Engineer: The target is N-acetylglutamate synthase from Algoriphagus: MKTNYNQRKFKIVQTSGAGELDSDQIFVYMQKGEILTCTYSGVGVLQGNILGKVDPSTGSLIFTYHQLNDQGELSSGICQSTPEFLDSGKIRLHEKWEWLSGKKGIGESILEEI

The starting antibody Fv, numbered sequentially along each chain, is: VH: QVQLQESGPGLVKPSETLSLTCTVSGFFLPGYTIHWVRQAPGKGLEWLGVIYYSETTKYNTPFTSRLTISVDTSKNQFSLKLSSVTAADTAVYYCARGNIHYIDHWGQGTLVTVSS VL: EIVLTQSPDFQSVTPKEKVTITCRASQSVSVLLHWYQQKPDQSPKLLIKHAKYLESGIPSRFSGSGSGTDFTLTINSLEAEDAATYYCQQDLGWPWTFGQGTKLEIK

The two are predicted to dock like this:
Amino acid sequence: MKTNYNQRKFKIVQTSGAGELDSDQIFVYMQKGEILTCTYSGVGVLQGNILGKVDPSTGSLIFTYHQLNDQGELSSGICQSTPEFLDSGKIRLHEKWEWLSGKKGIGESILEEI
Amino acid sequence: QVQLQESGPGLVKPSETLSLTCTVSGFFLPGYTIHWVRQAPGKGLEWLGVIYYSETTKYNTPFTSRLTISVDTSKNQFSLKLSSVTAADTAVYYCARGNIHYIDHWGQGTLVTVSS
Amino acid sequence: EIVLTQSPDFQSVTPKEKVTITCRASQSVSVLLHWYQQKPDQSPKLLIKHAKYLESGIPSRFSGSGSGTDFTLTINSLEAEDAATYYCQQDLGWPWTFGQGTKLEIK
């Protein structure tokens, strides 16, 4: 069964680490084939982008992200996201990420489908 | 093909520092983690810590004062140093590759005996 | 820290039997639980990731199930080569932890 993220909406419900986004940010995922994309913004982040891939057998995501903050700083990172399929039919995403440039550190986030 | 190889002295005296090297090949480091796990004779697996490509580390709680994990990315070498060892630190030491969520490749392991 | 308790600690088994090993977590780990096989004098090998997904190259007689706190590894029609110690491991929280192991021996 292929998981499809196209036009599905997620919000951060738990996060740890040195992230730049708040819990009010809504992420609208787009998917074409196995390619995942998302453009986002929020308080302190002028624009961010996700480019990644979806494992068709598990629904797991691996993506890079890069963003420009409101202080003009660029940063990039990599995230590995594991879906938990809820009884409601919604998805909870368990994300583990690390900054690769611009910022340093690691973090973890839980996103839930709206 | 992914390869991880541990090396270092097999005998370490009590109170000294255990020092091991893990040489890796067959993959690009970004997005992977290197874990150290040990197994005392006849016992189970004990997670020691991890280092990320960005050099961020996490250590198991009992080891935070004695353990250092580091990397030299130009040599594809990871190091483990465990200070002030005792007989309780006698174990097979593994380095292992993870993809941040789980370990997918293990080294052969190397036995380190702490003895006078 | 999240404690993983496996059952049984040891089991003597006959080839072709169905074998079930359980792992219970002290708190929910969602689906973030993995299984490893360690044959005598060998390094561990990944069997199952994220509770139920078989690693490439692992025989289909192995399967995993569960979420939250209760997880099961099943070997359907055991083969002699499956004599090993099996460990569960969680990555929800730091530190990562392993279960104490379940040793399977052939009768």
């Amino acid at each position: 069964m292929k998981t499809n993220y196209n036009q599905r909406k997620f919000k951060i419900v738990q996060t740890s680490g040195a992230g730049e986004l708040d819990s009010d940010q809504i992420f609208v995922y787009m998917q074409k084939g196995e390619i995942l994309t998302c453009t986002y913004s929020g308080v302190g982040v002028l624009q961010g982008n996700i480019l990644g891939k979806v494992d068709p057998s598990t629904g797991s995501l691996i993506f890079t992200y890069h963003q420009l903050n409101d202080q003009g700083e660029l940063s990039s990172g990599i995230c590995q996201s594991t879906p938990e399929f809820l009884d409601s039919g919604k998805i909870r995403l368990h994300e583990k990420w690390e900054w690769l440039s611009g910022k340093k550190g690691i973090g973890e986030s839980i996103l839930e489908e709206i | 093909q992914v390869q991880l190889q541990e090396s270092g002295p097999g005998l370490v005296k009590p109170s000294e520092t255990l020092s091991l090297t893990c040489t890796v090949s067959g993959f690009f480091l970004p997005g992977y983690t290197i874990h150290w796990v040990r197994q005392a004779p006849g016992k189970g697996l004990e997670w020691l810590g991890v280092i990320y490509y960005s050099e961020t580390t996490k250590y198991n709680t009992p080891f935070t004062s004695r353990l250092t994990i580091s990397v030299d990315t130009s040599k594809n070498q990871f190091s483990l140093k465990l200070s002030s060892v005792t007989a309780a630190d006698t174990a097979v030491y593994y380095c292992a590759r993870g993809n941040i969520h789980y370990i997918d490749h293990w080294g052969q392991g190397t036995l380190v005996t702490v003895s006078s | 820290e999240i404690v993983l308790t496996q059952s049984p600690d040891f089991q003597s088994v006959t080839p072709k039997e169905k074998v079930t090993i359980t792992c219970r977590a002290s708190q929910s780990v969602s689906v973030l639980l993995h299984w490893y096989q360690q044959k005598p004098d060998q390094s561990p090998k990944l069997l199952i990731k994220h509770a139920k997904y078989l690693e490439s190259g692992i025989p289909s007689r192995f399967s995993g199930s569960g979420s939250g706190t209760d997880f099961t590894l099943t070997i359907n029609s055991l083969e002699a080569e499956d004599a090993a110690t099996y460990y569960c491991q969680q990555d929800l929280g730091w530190p990562w932890t392993f279960g104490q192991g379940t040793k399977l021996e052939i009768k």

Analyst: All structures and binding effects here are computed estimates that still need experimental testing.

Engineer: What does light-chain L92K do in the first trial?

Analyst: Predicted binding is improved, so this design becomes the parent. In CDR-L3, leucine grazes target K96 and E108, while lysine grazes target E108 and I110. A positive charge may suit the nearby glutamate, though no salt bridge appears. Light-chain Y53 also gains contact with target S57, while light-chain S30 loses hydrogen bonds to target E84 and H94.

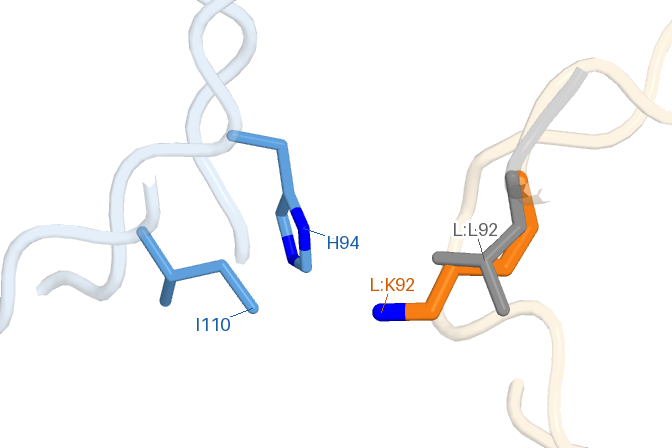
Light-chain L92K is shown near target H94 and I110, with the old side chain gray, the new one orange and target residues blue. In every panel, a dashed line is a polar contact in that particular model; the text goes by what most predictions agree on, which may be fewer bonds.

Engineer: What about heavy-chain H101Y, in CDR-H3?

Analyst: It underperforms in silico, so histidine stays. Both rings rest against target Q80 and K96 and hydrogen-bond to the Q80 backbone. Histidine also bonds to target T82, while tyrosine bonds to the backbone of target S81, T82 and H94. That richer network leaves the decline unexplained.

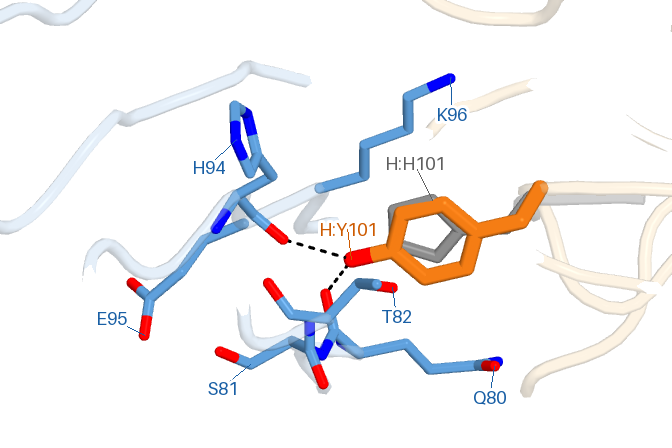
Heavy-chain H101Y is shown with target Q80, S81, T82, H94 and K96.

Engineer: And light-chain V31I, in CDR-L1?

Analyst: Predicted binding is essentially unchanged, and valine stays. Either side chain leans on target E84, so the extra carbon finds no new partner.

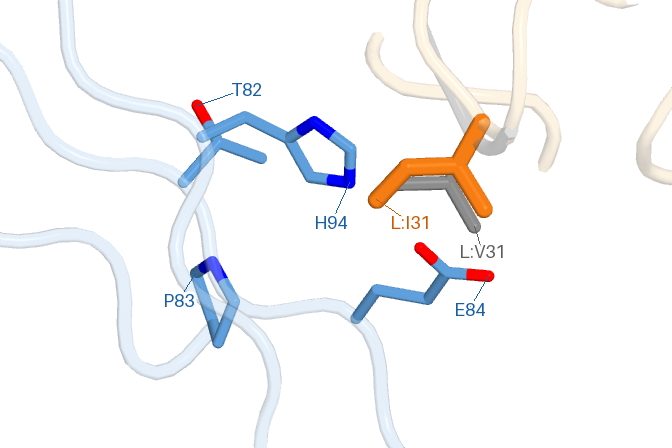
Light-chain V31I appears beside target T82, P83, E84 and H94.

Engineer: How does heavy-chain I100F + light-chain S30T fare?

Analyst: The pair is expected to enhance affinity, and both are carried forward. In CDR-H3, isoleucine meets target Q80 and K96, whereas phenylalanine also reaches target I78, W97 and E98. In CDR-L1, serine brushes target E84 and H94, while threonine has no lasting contact, and several contacts with target T82 disappear. The flat ring plausibly helps by covering more of the target's strands, but this trial cannot separate the substitutions.

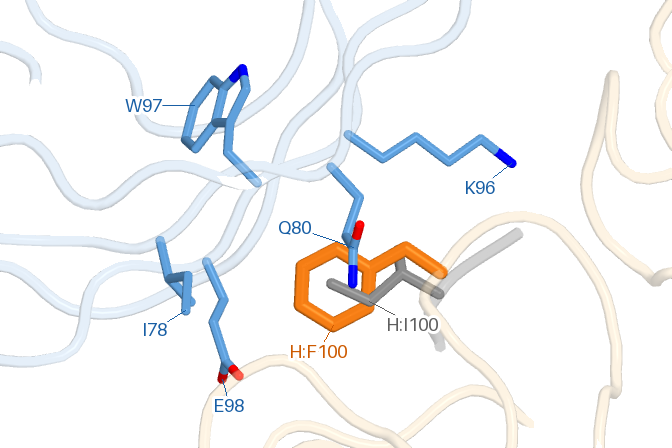
Heavy-chain I100F is shown with target I78, Q80, K96, W97 and E98.

Engineer: What happens with light-chain W94H?

Analyst: It performs about like the parent in silico and is not kept. This CDR-L3 tryptophan only skims target I106 in the parent, and histidine makes no stable contact, so there may be little to lose.

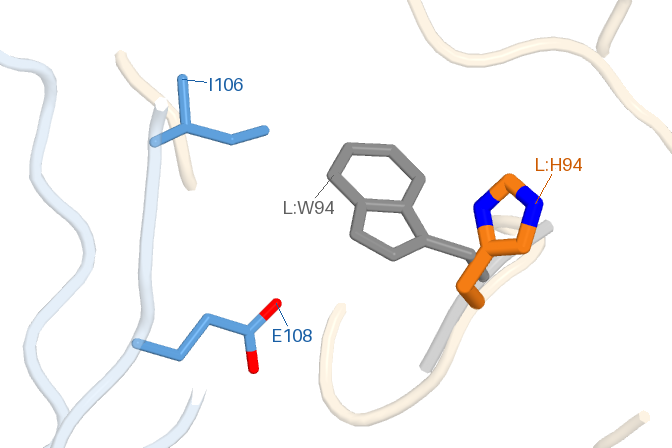
Light-chain W94H appears with target I106 and E108.

Engineer: And heavy-chain N99Q + F100D, both in CDR-H3?

Analyst: That design is expected to be a much weaker binder and is dropped. Either amide at position 99 just grazes target Q80. Aspartate at 100 keeps target Q80 and K96 but loses I78, W97 and E98. Removing the ring and placing a negative charge near target E98 could both be costly, although F100D is not tested alone.

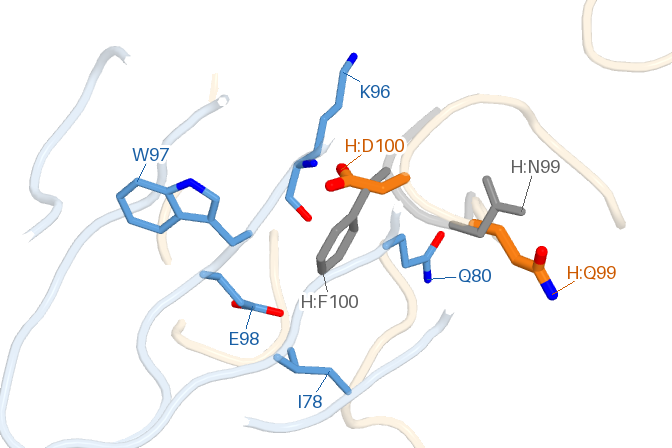
Heavy-chain N99Q + F100D is shown with target I78, Q80, K96, W97 and E98.

Engineer: What does heavy-chain Y52N do?

Analyst: It is expected to reduce affinity, so tyrosine stays. This CDR-H2 ring lies against target E98 and I106, while the shorter asparagine reaches only E98. Losing the hydrophobic contact probably outweighs the light-chain hydrogen bonds gained with target T82 and E108.

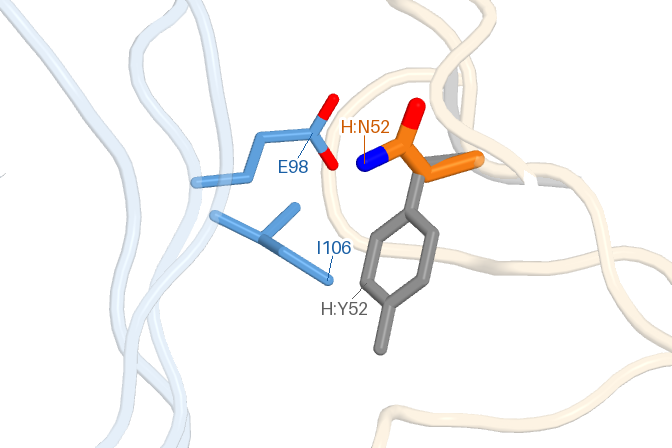
Heavy-chain Y52N appears beside target E98 and I106.

Engineer: How about light-chain Y53F, in CDR-L2?

Analyst: Expected affinity holds steady, and the parent stands. Tyrosine lightly touches target F85, while phenylalanine settles against target T58 and F85. The closer packing brings no evident benefit, and the hydroxyl seems dispensable.

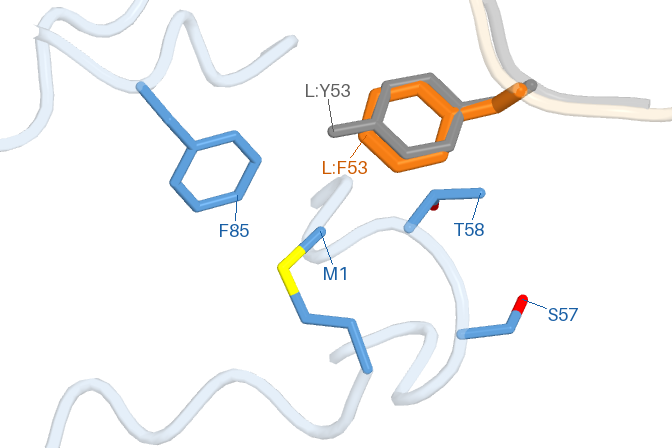
Light-chain Y53F is shown with target S57, T58 and F85.

Engineer: And heavy-chain Y53F + light-chain T30I?

Analyst: By the model, it is about as likely to bind as the parent, so neither is kept. Either ring at this CDR-H2 position only brushes target E98 and L100. Isoleucine grazes target Q14 and I110, where threonine has no regular partner. Such glancing contacts may be too slight to matter.

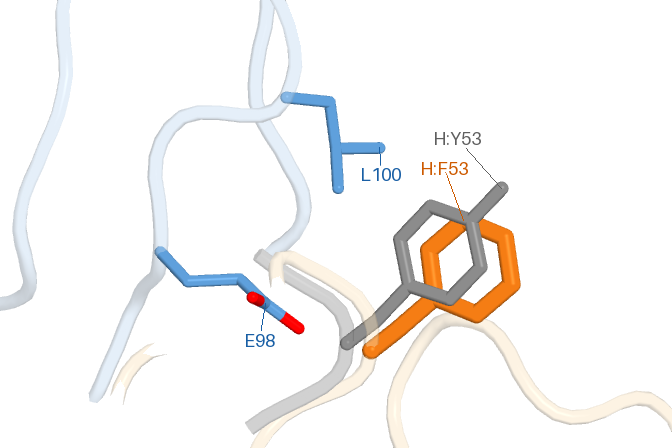
Heavy-chain Y53F appears near target E98 and L100.

Engineer: What comes of heavy-chain H101Y + light-chain K92L?

Analyst: Predicted binding is about the same, and the parent is retained. Tyrosine keeps histidine's hydrogen bond to the target Q80 backbone and adds backbone bonds to target S81 and H94. Leucine, like lysine, skims target E108. The earlier trials would suggest a loss from each substitution, so their effects may depend on the surrounding sequence, which now includes heavy-chain F100.

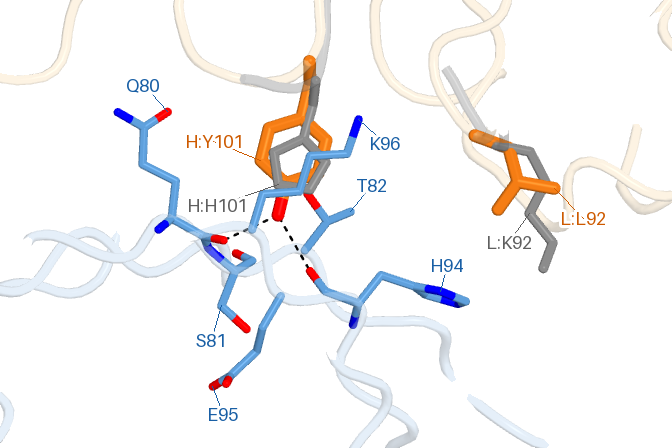
Heavy-chain H101Y + light-chain K92L is shown with target Q80, S81, T82, H94 and K96.

Engineer: What about heavy-chain Y53K + light-chain T30K?

Analyst: The pair roughly matches the parent in silico and is set aside. The heavy-chain lysine keeps tyrosine's faint contact with target E98, without a salt bridge, and loses target L100. The light-chain lysine adds a hydrogen bond to target Q14 that threonine lacks. These effects may be small or may cancel.

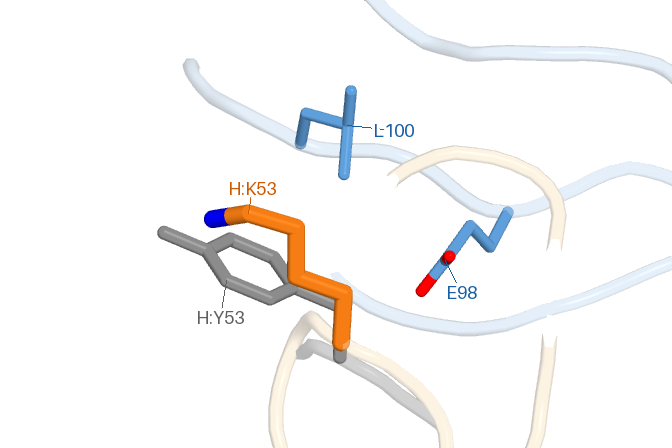
Heavy-chain Y53K appears with target E98 and L100.

Engineer: And heavy-chain T56N, in CDR-H2?

Analyst: No real change in affinity is predicted, so threonine stays. Both residues sit against target I106, and asparagine's added contact with target G105 appears to be worth little.

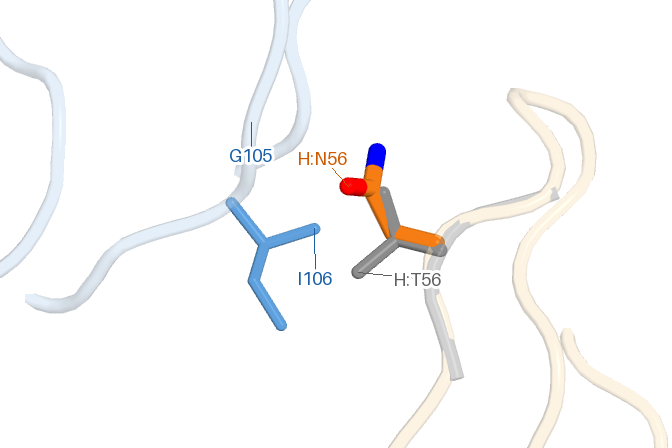
Heavy-chain T56N is shown beside target G105 and I106.

Engineer: What does heavy-chain L29G do, in CDR-H1?

Analyst: It outperforms the parent in silico and is carried forward. Neither leucine nor glycine holds a contact with the target. However, heavy-chain P30 now meets target L100, the heavy-chain Y53 backbone hydrogen-bonds to target E98, and heavy-chain S54 nestles against that glutamate. Glycine's small size and flexibility may let CDR-H1 and the neighbouring CDR-H2 settle closer.

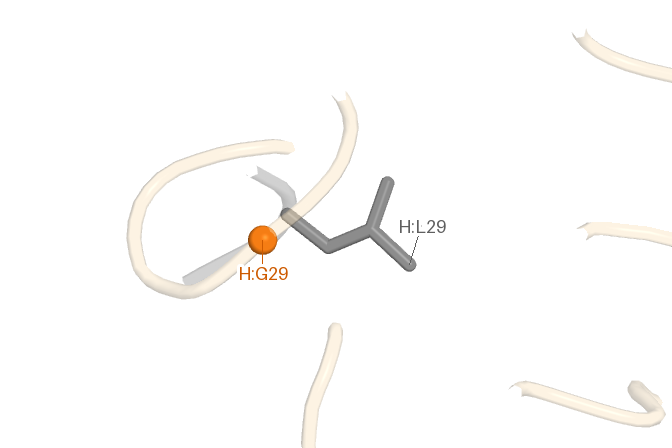
Heavy-chain L29G is shown with no target residue close enough to draw.

Engineer: How does heavy-chain G31Y + Y52K fare?

Analyst: By the model, it is far less likely to bind, and both are discarded. In CDR-H1, tyrosine keeps glycine's backbone hydrogen bond to target Q80 and adds contact with target I78. Lysine at 52 still meets target E98 and I106, but heavy-chain Y53 loses its backbone bond to target E98. Bulk at 31 might shift the loops, or a flexible lysine might replace the ring poorly. The trial cannot distinguish these.

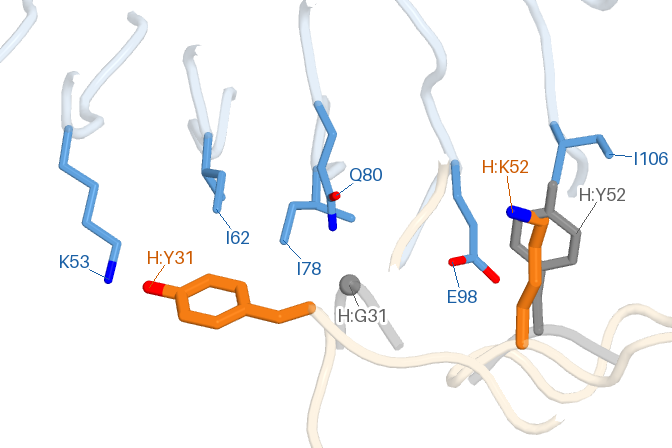
Heavy-chain G31Y + Y52K appears with target I78, Q80, E98 and I106.

Engineer: And heavy-chain T56V + F100N?

Analyst: Predicted binding is reduced, so the parent stands. Valine keeps threonine's contact with target I106 and adds target G105. Asparagine hydrogen-bonds to target Q80 and, through backbone, K96, but gives up the ring's reach to target I78, W97 and E98. The lost coverage is the likelier cause, though valine's share is unknown.

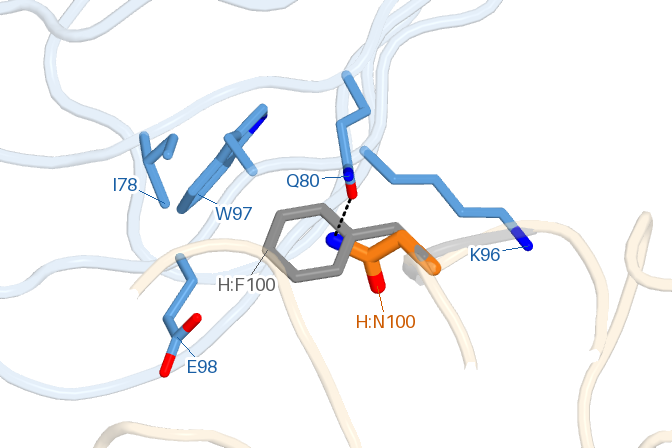
Heavy-chain F100N is shown with target I78, Q80, K96, W97 and E98.

Engineer: What about heavy-chain F100W?

Analyst: It is expected to reduce affinity sharply, and phenylalanine stays. Tryptophan touches everything phenylalanine does, plus target C79. Yet its backbone hydrogen bond goes to target K96 instead of Q80, and heavy-chain H101 loses its bond to the target Q80 backbone. The larger ring may displace CDR-H3, which would make fit more important than coverage alone.

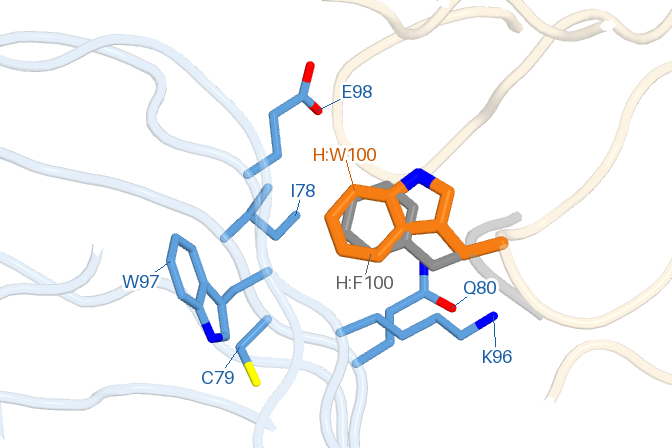
Heavy-chain F100W appears with target I78, C79, Q80, K96, W97 and E98.

Engineer: And heavy-chain K58I, in CDR-H2?

Analyst: Predicted binding stays level, and lysine is retained. Both side chains rest against target I106, suggesting that this contact uses lysine's hydrocarbon stem more than its charge.

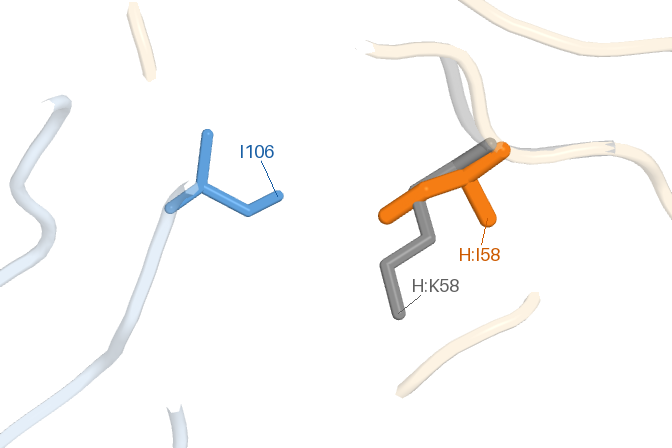
Heavy-chain K58I is shown beside target I106.

Engineer: Which design is best overall?

Analyst: The one with heavy-chain L29G + I100F and light-chain S30T + L92K. It is expected to be a much stronger binder than the start, and its interface is predicted with confidence. Its sequence is: VH: QVQLQESGPGLVKPSETLSLTCTVSGFFGPGYTIHWVRQAPGKGLEWLGVIYYSETTKYNTPFTSRLTISVDTSKNQFSLKLSSVTAADTAVYYCARGNFHYIDHWGQGTLVTVSS VL: EIVLTQSPDFQSVTPKEKVTITCRASQSVTVLLHWYQQKPDQSPKLLIKHAKYLESGIPSRFSGSGSGTDFTLTINSLEAEDAATYYCQQDKGWPWTFGQGTKLEIK

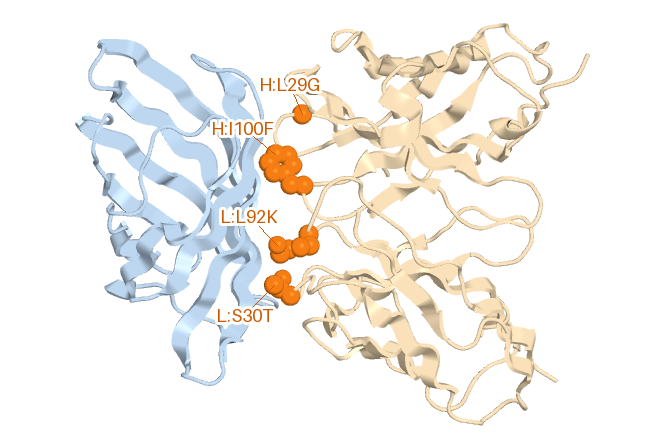
The whole final complex shows the target in pale blue, the binder in pale orange and the side chains that differ from the start as orange spheres.

Engineer: What does this target want from a binder?

Analyst: The predictions favor well-fitted rings against its strands. Heavy-chain F100 spans target I78, Q80 and K96 through E98, heavy-chain Y52 covers target E98 and I106, and heavy-chain H101 hydrogen-bonds to target Q80 and T82. Polar contacts surround them, including heavy-chain S54 with target E98, light-chain H50 with target T82, and a salt bridge from light-chain D91 to target K96, though no substitution tests those positions.

They also favor glycine at heavy-chain 29, apparently for loop placement, and lysine at light-chain 92, depending on context. Heavy-chain 56 and 58 and light-chain 31, 53 and 94 tolerate the single substitutions tried. The predictions argue against tryptophan at heavy-chain 100 and against losing the ring at heavy-chain 52. From paired substitutions only, they also discourage small polar or acidic residues at heavy-chain 100 and bulk at heavy-chain 31.